Side-chain swaps in a minibinder against a Bacillota RNA-binding protein

The target was an RNA-binding protein from Bacillota.

Target sequence: MKFIKPGVGETTRVLLRRVPYKILVKDLNDKSLDHIFILAKEKNVEVEQMDLKAYKCCGIIKNMKDI

Starting binder: HRKARARALMEEIIKTLRKLVIALVLLLRLLRMPGASKKEMKRVAKKIDKVIKKLEKLQKKYLKKFGSDKEIRDYVEVLEIVKEIFAKAKKKIN

Predicted complex (target, then binder):
């Protein structure tokens, strides 16, 4: 199951607590997301650029601990 | 005017949180490095302590002036998670 957690705050929380499947970001060069990029690298989470319209970033989460 | 002041304080909260997360990751990396300096670990931990206190003050100011909205609640929760991780990391320094 995939679950999107939009927003900088929610994405930060997810990266600190869990290992999301992927992080989507509107602008890979957005310095205001530096902590997101660092956390993603720390946890080996892929970051992909996508036009998210209203959000700067979101996470994709699989609620599948056994996988 | 009021919305602009709330936005400005929230941006300061976000900026301060960004600094905090970066410093926390640095500490976690130092803890994994063979031969890493305890002096450097303690220096980074003291910086983290100071930034946490600053962020708590900013969040309290926001809540007092502008009330509880979803954005501030999200960042309060993030700070609590950071404090939990930091407490565990501090134990490993010694």
């Amino acid at each position: 199951m995939k679950f999107i957690k939009p927003g900088v705050g929610e994405t930060t929380r997810v990266l600190l607590r869990r290992v999301p499947y992927k992080i989507l970001v509107k602008d890979l060069n957005d310095k205001s997301l530096d902590h997101i990029f660092i956390l993603a690298k720390e946890k080996n989470v892929e970051v992909e650029q996508m036009d998210l319209k209203a959000y700067k970033c979101c996470g994709i989460i699989k609620n599948m601990k056994d996988i | 005017h009021r919305k602009a002041r709330a936005r400005a304080l929230m941006e300061e909260i976000i900026k301060t949180l960004r600094k905090l997360v970066i410093a926390l990751v640095l500490l976690l990396r130092l803890l994994r490095m063979p031969g890493a300096s305890k002096k450097e670990m303690k220096r980074v931990a003291k910086k983290i302590d100071k930034v946490i206190k600053k962020l708590e003050k900013l969040q309290k100011k926001y809540l007092k002036k502008f009330g509880s909205d979803k954005e501030i609640r999200d960042y309060v929760e993030v700070l609590e998670i950071v404090k939990e991780i930091f407490a565990k990391a501090k134990k490993k320094i010694n």

All structures and binding effects here were predicted by computation, and none was measured.

Round 1. According to the prediction, I22A, V25H and E84D made the binder far worse at holding the target. In its first helix, Ile22 had rested against the target's His35 and Ile38, and Val25 against Ile38 and Glu42. Its third helix had supplied Glu84 for a salt bridge to the target's Arg17. The variant could not be placed reliably, so any cost of shorter or more polar side chains remained conjecture.

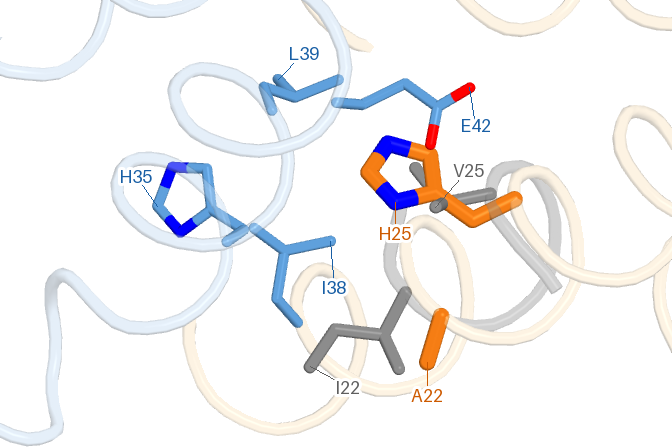
V25H and I22A near the target's His35, Ile38, Leu39 and Glu42, with old side chains in gray, new ones in orange and target residues in blue. These views use one predicted model apiece and draw its polar contacts as dashes; the discussion ignores those that don't recur across predictions.

Round 2. Against the current lead, still the starting binder, the R18I, D74Y, I81F and E84F variant lost heavily on predicted affinity. The swaps removed Arg18's hydrogen bond to the backbone of the target's Ser32 and Glu84's salt bridge. They also put a bulky ring where Ile81 had fitted against the target's Arg13, Leu16 and Arg17. No dependable complex emerged to show which change mattered.

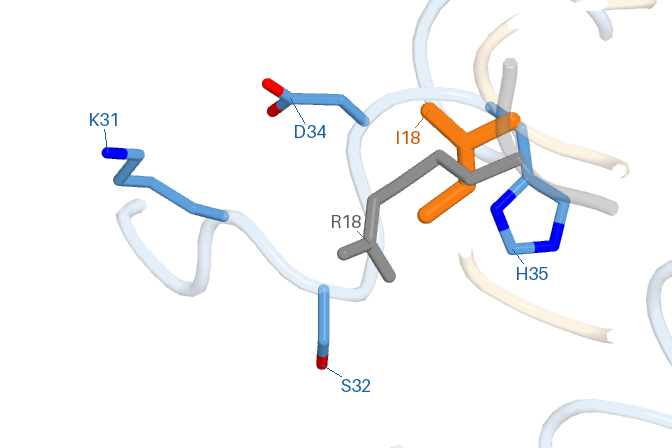
R18I beside the target's Lys31, Ser32, Asp34 and His35.

Round 3. Were the binder to take on R29H, I81T and I85M, the expected result would be a large loss of binding. Arg29's salt bridge to the target's Glu42 became a hydrogen bond from histidine. Thr81 hydrogen-bonded to the target's Arg17 but lost Arg13, while Met85 kept the contact with Leu16. Giving up a charge pair and some nonpolar surface may have outweighed the gains, which included a bridge from the binder's Glu77 to the target's Arg13.

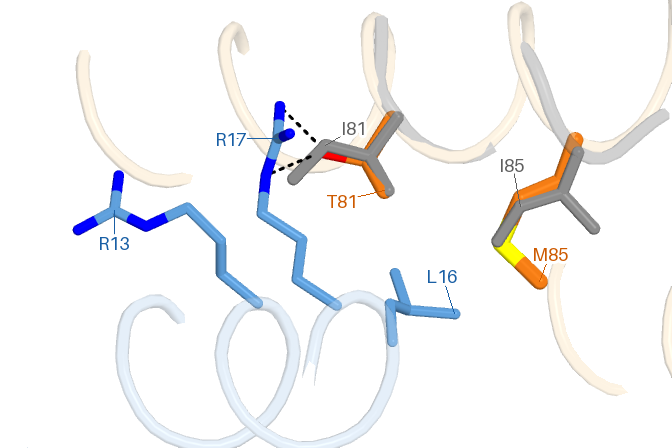
I81T and I85M beside the target's Arg13, Leu16 and Arg17.

Round 4. The R18F, R29D and Y75F variant was predicted to be much less able to bind the target. Asp29 put a negative charge where arginine had paired with the target's Glu42. Phe75 lacked the hydroxyl of Tyr75, which had hydrogen-bonded to the backbone of the target's Gly9, and Phe18 lacked arginine's polar tip. These were plausible costs, but the variant's position on the target was uncertain.

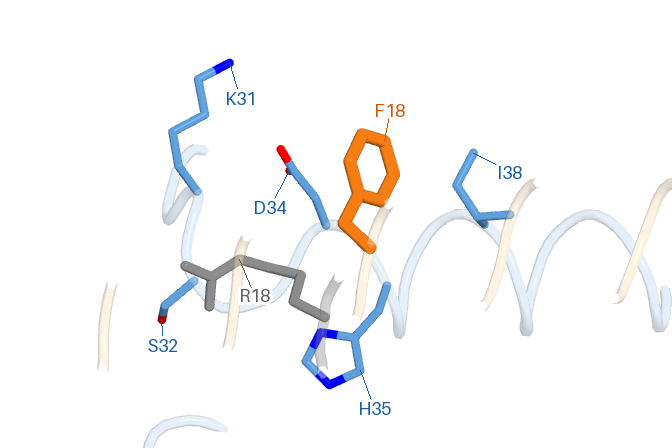
R18F near the target's Ser32, Asp34, His35 and Ile38.

Round 5. Our calculations indicated that I22L, R29V and D74S disfavored complex formation. Leu22 preserved the contacts with the target's His35 and Ile38, and Ser74 replaced a like-charge approach to its Glu10 with a hydrogen bond. However, Val29 only grazed the target's Glu42, and the binder's Lys70 lost its bridge to Glu10. The missing charge pairs seemed the likeliest cause.

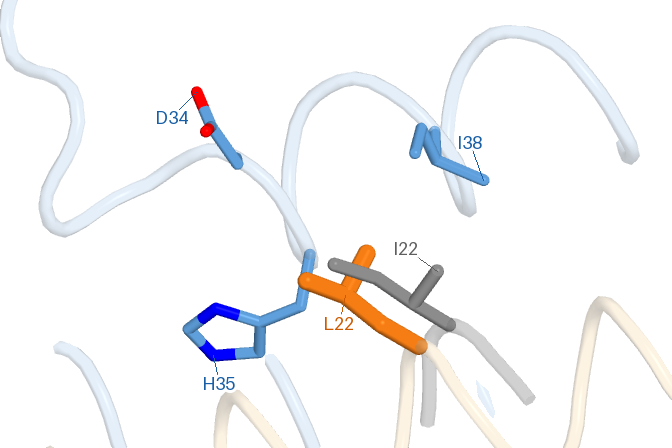
I22L beside the target's Asp34, His35 and Ile38.

Round 6. According to the prediction, R29Y, Y75F and I81M left the binder much poorer at holding the target. The swaps removed the charge facing the target's Glu42, the hydroxyl near its Gly9 and the branched side chain against its Leu16. With no trustworthy model of the complex, their effects could not be separated.

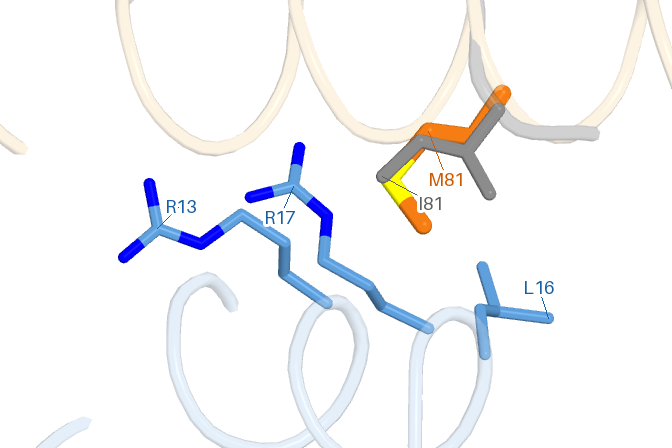
I81M near the target's Arg13, Leu16 and Arg17.

Round 7. Against the current lead, the H1S, R18K, V25I and I85V variant won on predicted affinity, and the binder shifted on the target. Residue 18 left the target's Ser32 and His35, and as lysine it bridged to Asp34 and lay against Ile38. Ile25 traded the target's Ile38 for Leu39 while keeping Glu42, Val85 stayed on Leu16, and residue 1 made no lasting contact in either form. The binder's Ile14, Leu17 and Glu71 picked up the target's Ser32, His35 and Lys56, respectively, although Lys70 lost its bridge to Glu10. The new seating may have mattered more than any one swap. All four were carried forward.

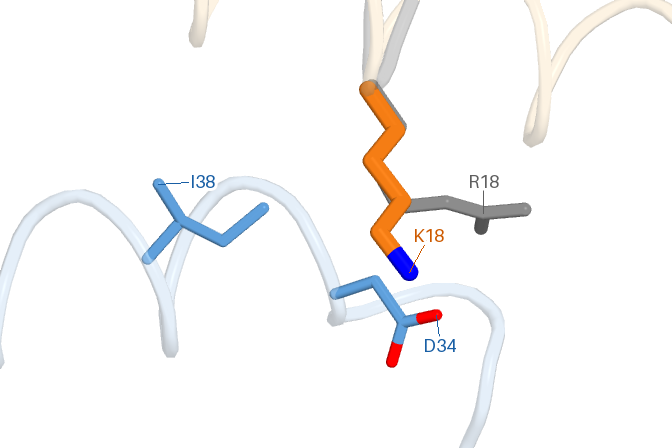
R18K beside the target's Asp34 and Ile38, with the old binder superimposed on the new pose.

Round 8. Adding I25Y, D74T, E77R and E84Q to the current lead was expected to cause a large loss of binding. Ile25 had nestled against the target's Leu39 and Glu42, Asp74 against Val8, and Glu77 against Gly9. Tyrosine may have been too bulky, and Gln84 could not reproduce glutamate's salt bridges to the target's Arg13 and Arg17. No reliable placement was found to check either idea.

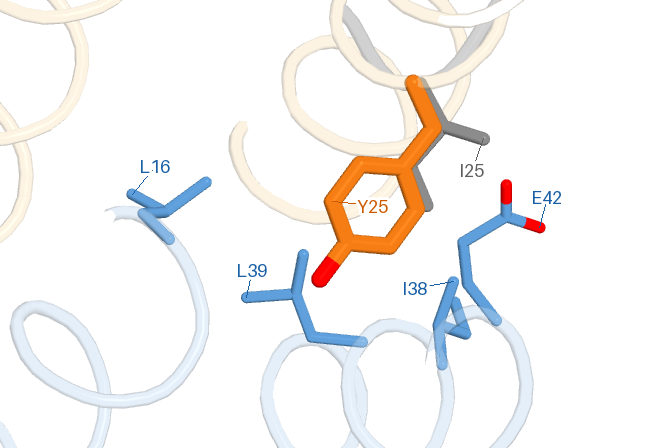
I25Y near the target's Leu16, Ile38, Leu39 and Glu42, with the variant superimposed on the earlier design's pose.

Round 9. The E77N variant was predicted to be less able to bind the target. Glu77 had lain against the target's Gly9, close to the like-charged Glu10. Asparagine removed that repulsion but only brushed Gly9 and Arg13, and the binder's Glu84 lost its bridge to Arg13. Glutamate's reach, and perhaps its charge near that arginine, apparently outweighed the repulsion.

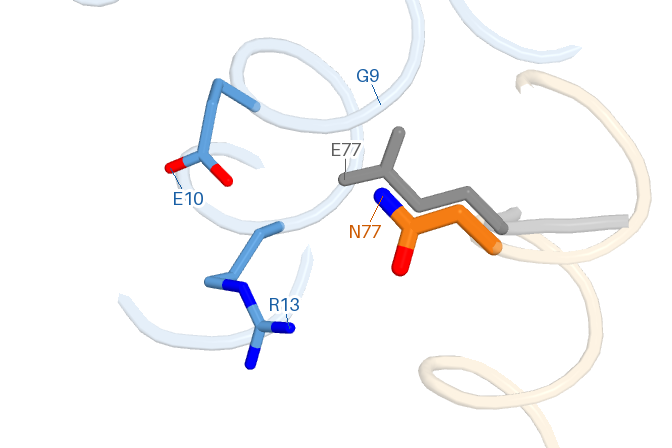
E77N beside the target's Gly9, Glu10 and Arg13.

Round 10. Our calculations indicated that R29H, D74I and V78Y strongly disfavored complex formation. Asp74 had touched the target's Val8, and Val78 had fitted against Val8 and Thr12, where tyrosine might have been crowded. The charge at binder position 29 was also gone. The variant's placement was too uncertain to assign a cause.

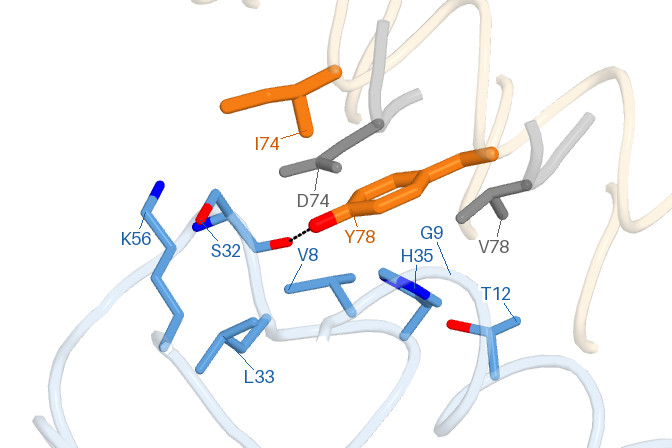
V78Y and D74I near the target's Val8, Gly9, Thr12 and His35.

Round 11. According to the prediction, S1H, K18R, I25V and Y75H made the binder about equally good at holding the target. Arg18 kept lysine's bridge to the target's Asp34 and its contact with Ile38, suggesting that either long, positive side chain could serve. Val25 lost the target's Leu39, His75 gave up tyrosine's hydrogen bond to the Ser32 backbone, and residue 1 still made no steady contact. The current lead was retained.

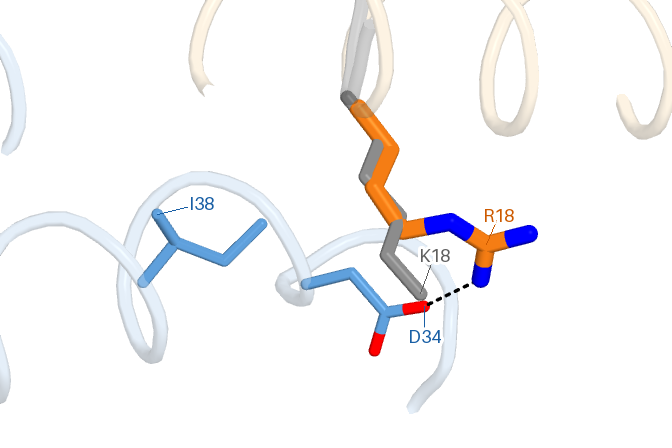
K18R beside the target's Asp34 and Ile38.

Round 12. Against the current lead, the I14L, I81G and E84K variant lost on predicted affinity. Leu14 kept the contact with the target's Ser32, but Gly81 abandoned Gly9 and Arg13, and glycine also tends to destabilize helices. Lys84 replaced bridges to the target's Arg13 and Arg17 with a positive charge beside Arg17. A new bridge from the binder's Glu77 to Arg13 apparently did not compensate.

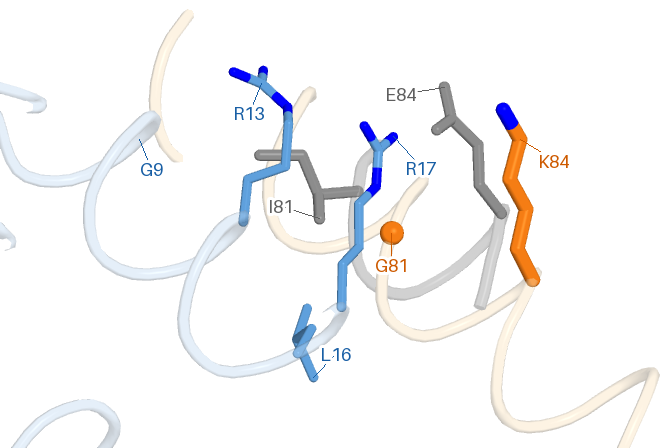
E84K and I81G beside the target's Gly9, Arg13, Leu16 and Arg17.

Round 13. Were the binder to take on K18H, the modelled result would be a loss of binding. Histidine still touched the target's Asp34 and Ile38, but the salt bridge to Asp34 disappeared. Since histidine is mostly neutral, this single swap suggested that the position needed charge as well as packing.

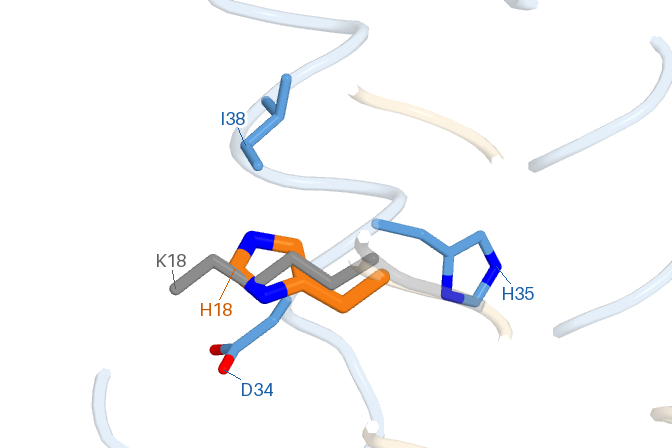
K18H beside the target's Asp34, His35 and Ile38.

Round 14. The R29V variant was predicted to be far less able to bind the target. Short, uncharged valine made no lasting contact where arginine had bridged to the target's Glu42, and the binder's Glu84 also lost its bridge to Arg13. This pointed to Arg29 as an anchor, consistent with the predicted losses in every earlier variant that replaced it.

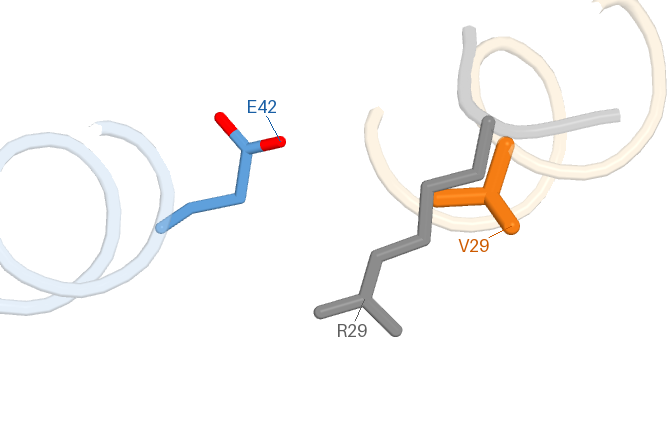
R29V near the target's Glu42.

Round 15. Our calculations indicated that Y75M favored complex formation. Tyr75 had rested against the target's Ser32 and hydrogen-bonded to its backbone, whereas methionine made only glancing contact. The contacts did not explain the gain, though that hydrogen bond appeared dispensable. Met75 joined the current lead.

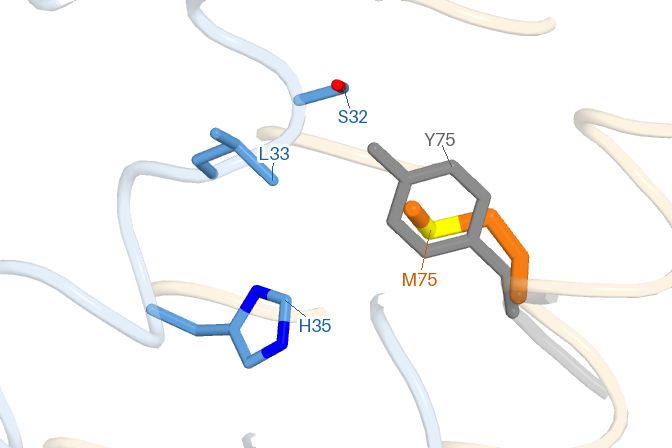
Y75M beside the target's Ser32, Leu33 and His35.

Round 16. According to the prediction, E11D, K15E and K88E made the binder better at holding the target. Lys88 had sat near the target's like-charged Arg17, and Glu88 formed a salt bridge there, while the binder's Val85 also gained contact with Arg17. Residue 11 made no steady contact before or after, Glu15 brought a negative charge near the target's Asp34, and the binder's Glu71 lost its bridge to Lys56. The charge reversal at 88 was the likeliest benefit, but it was not tested alone. All three swaps were kept.

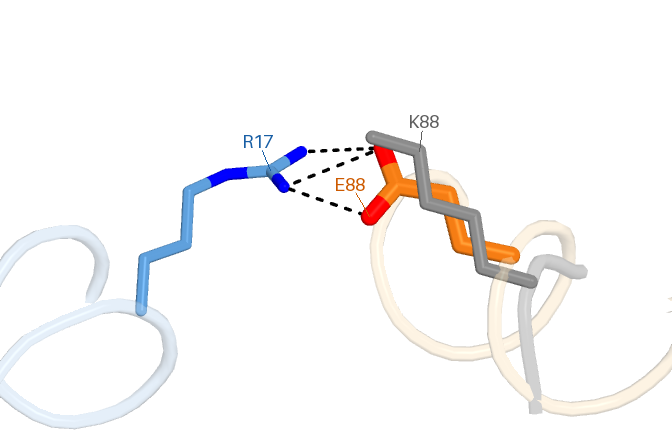
K88E beside the target's Arg17.

The best design carried H1S, E11D, K15E, R18K, V25I, Y75M, I85V and K88E. It was predicted to bind far better than the starting binder, with a confidently modelled interface.

Final binder: SRKARARALMDEIIETLKKLVIALILLLRLLRMPGASKKEMKRVAKKIDKVIKKLEKLQKKYLKKFGSDKEIRDMVEVLEIVKEVFAEAKKKIN

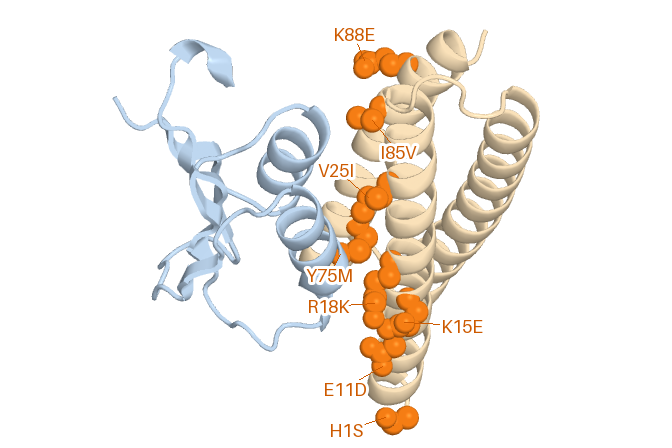
The final complex, with the target in pale blue, the binder in pale orange and side chains that differ from the start as orange spheres.

For this target, the predictions favored nonpolar packing flanked by complementary charges. On the binder's first helix, that meant a long positive residue at 18 for the target's Asp34 and arginine at 29 for its Glu42, which the binder's Arg32 also bridged. Aliphatic residues at binder positions 14, 17, 21, 22 and 25 covered the target's Ser32, His35, Ile38 and Leu39.

On the third helix, the predictions favored glutamates at 84 and 88 facing the target's Arg13 and Arg17, glutamate over asparagine at 77, and methionine over tyrosine at 75. Branched nonpolar residues at 78, 81 and 85 covered the target's surface from Val8 to Arg17.

The clearest changes to avoid were removing the positive charge at binder position 18 or 29. The predictions also argued against lysines facing the target's Arg17, large rings at 25, 78 or 81, and very small residues at 22 or 81, though that evidence came only from combined swaps.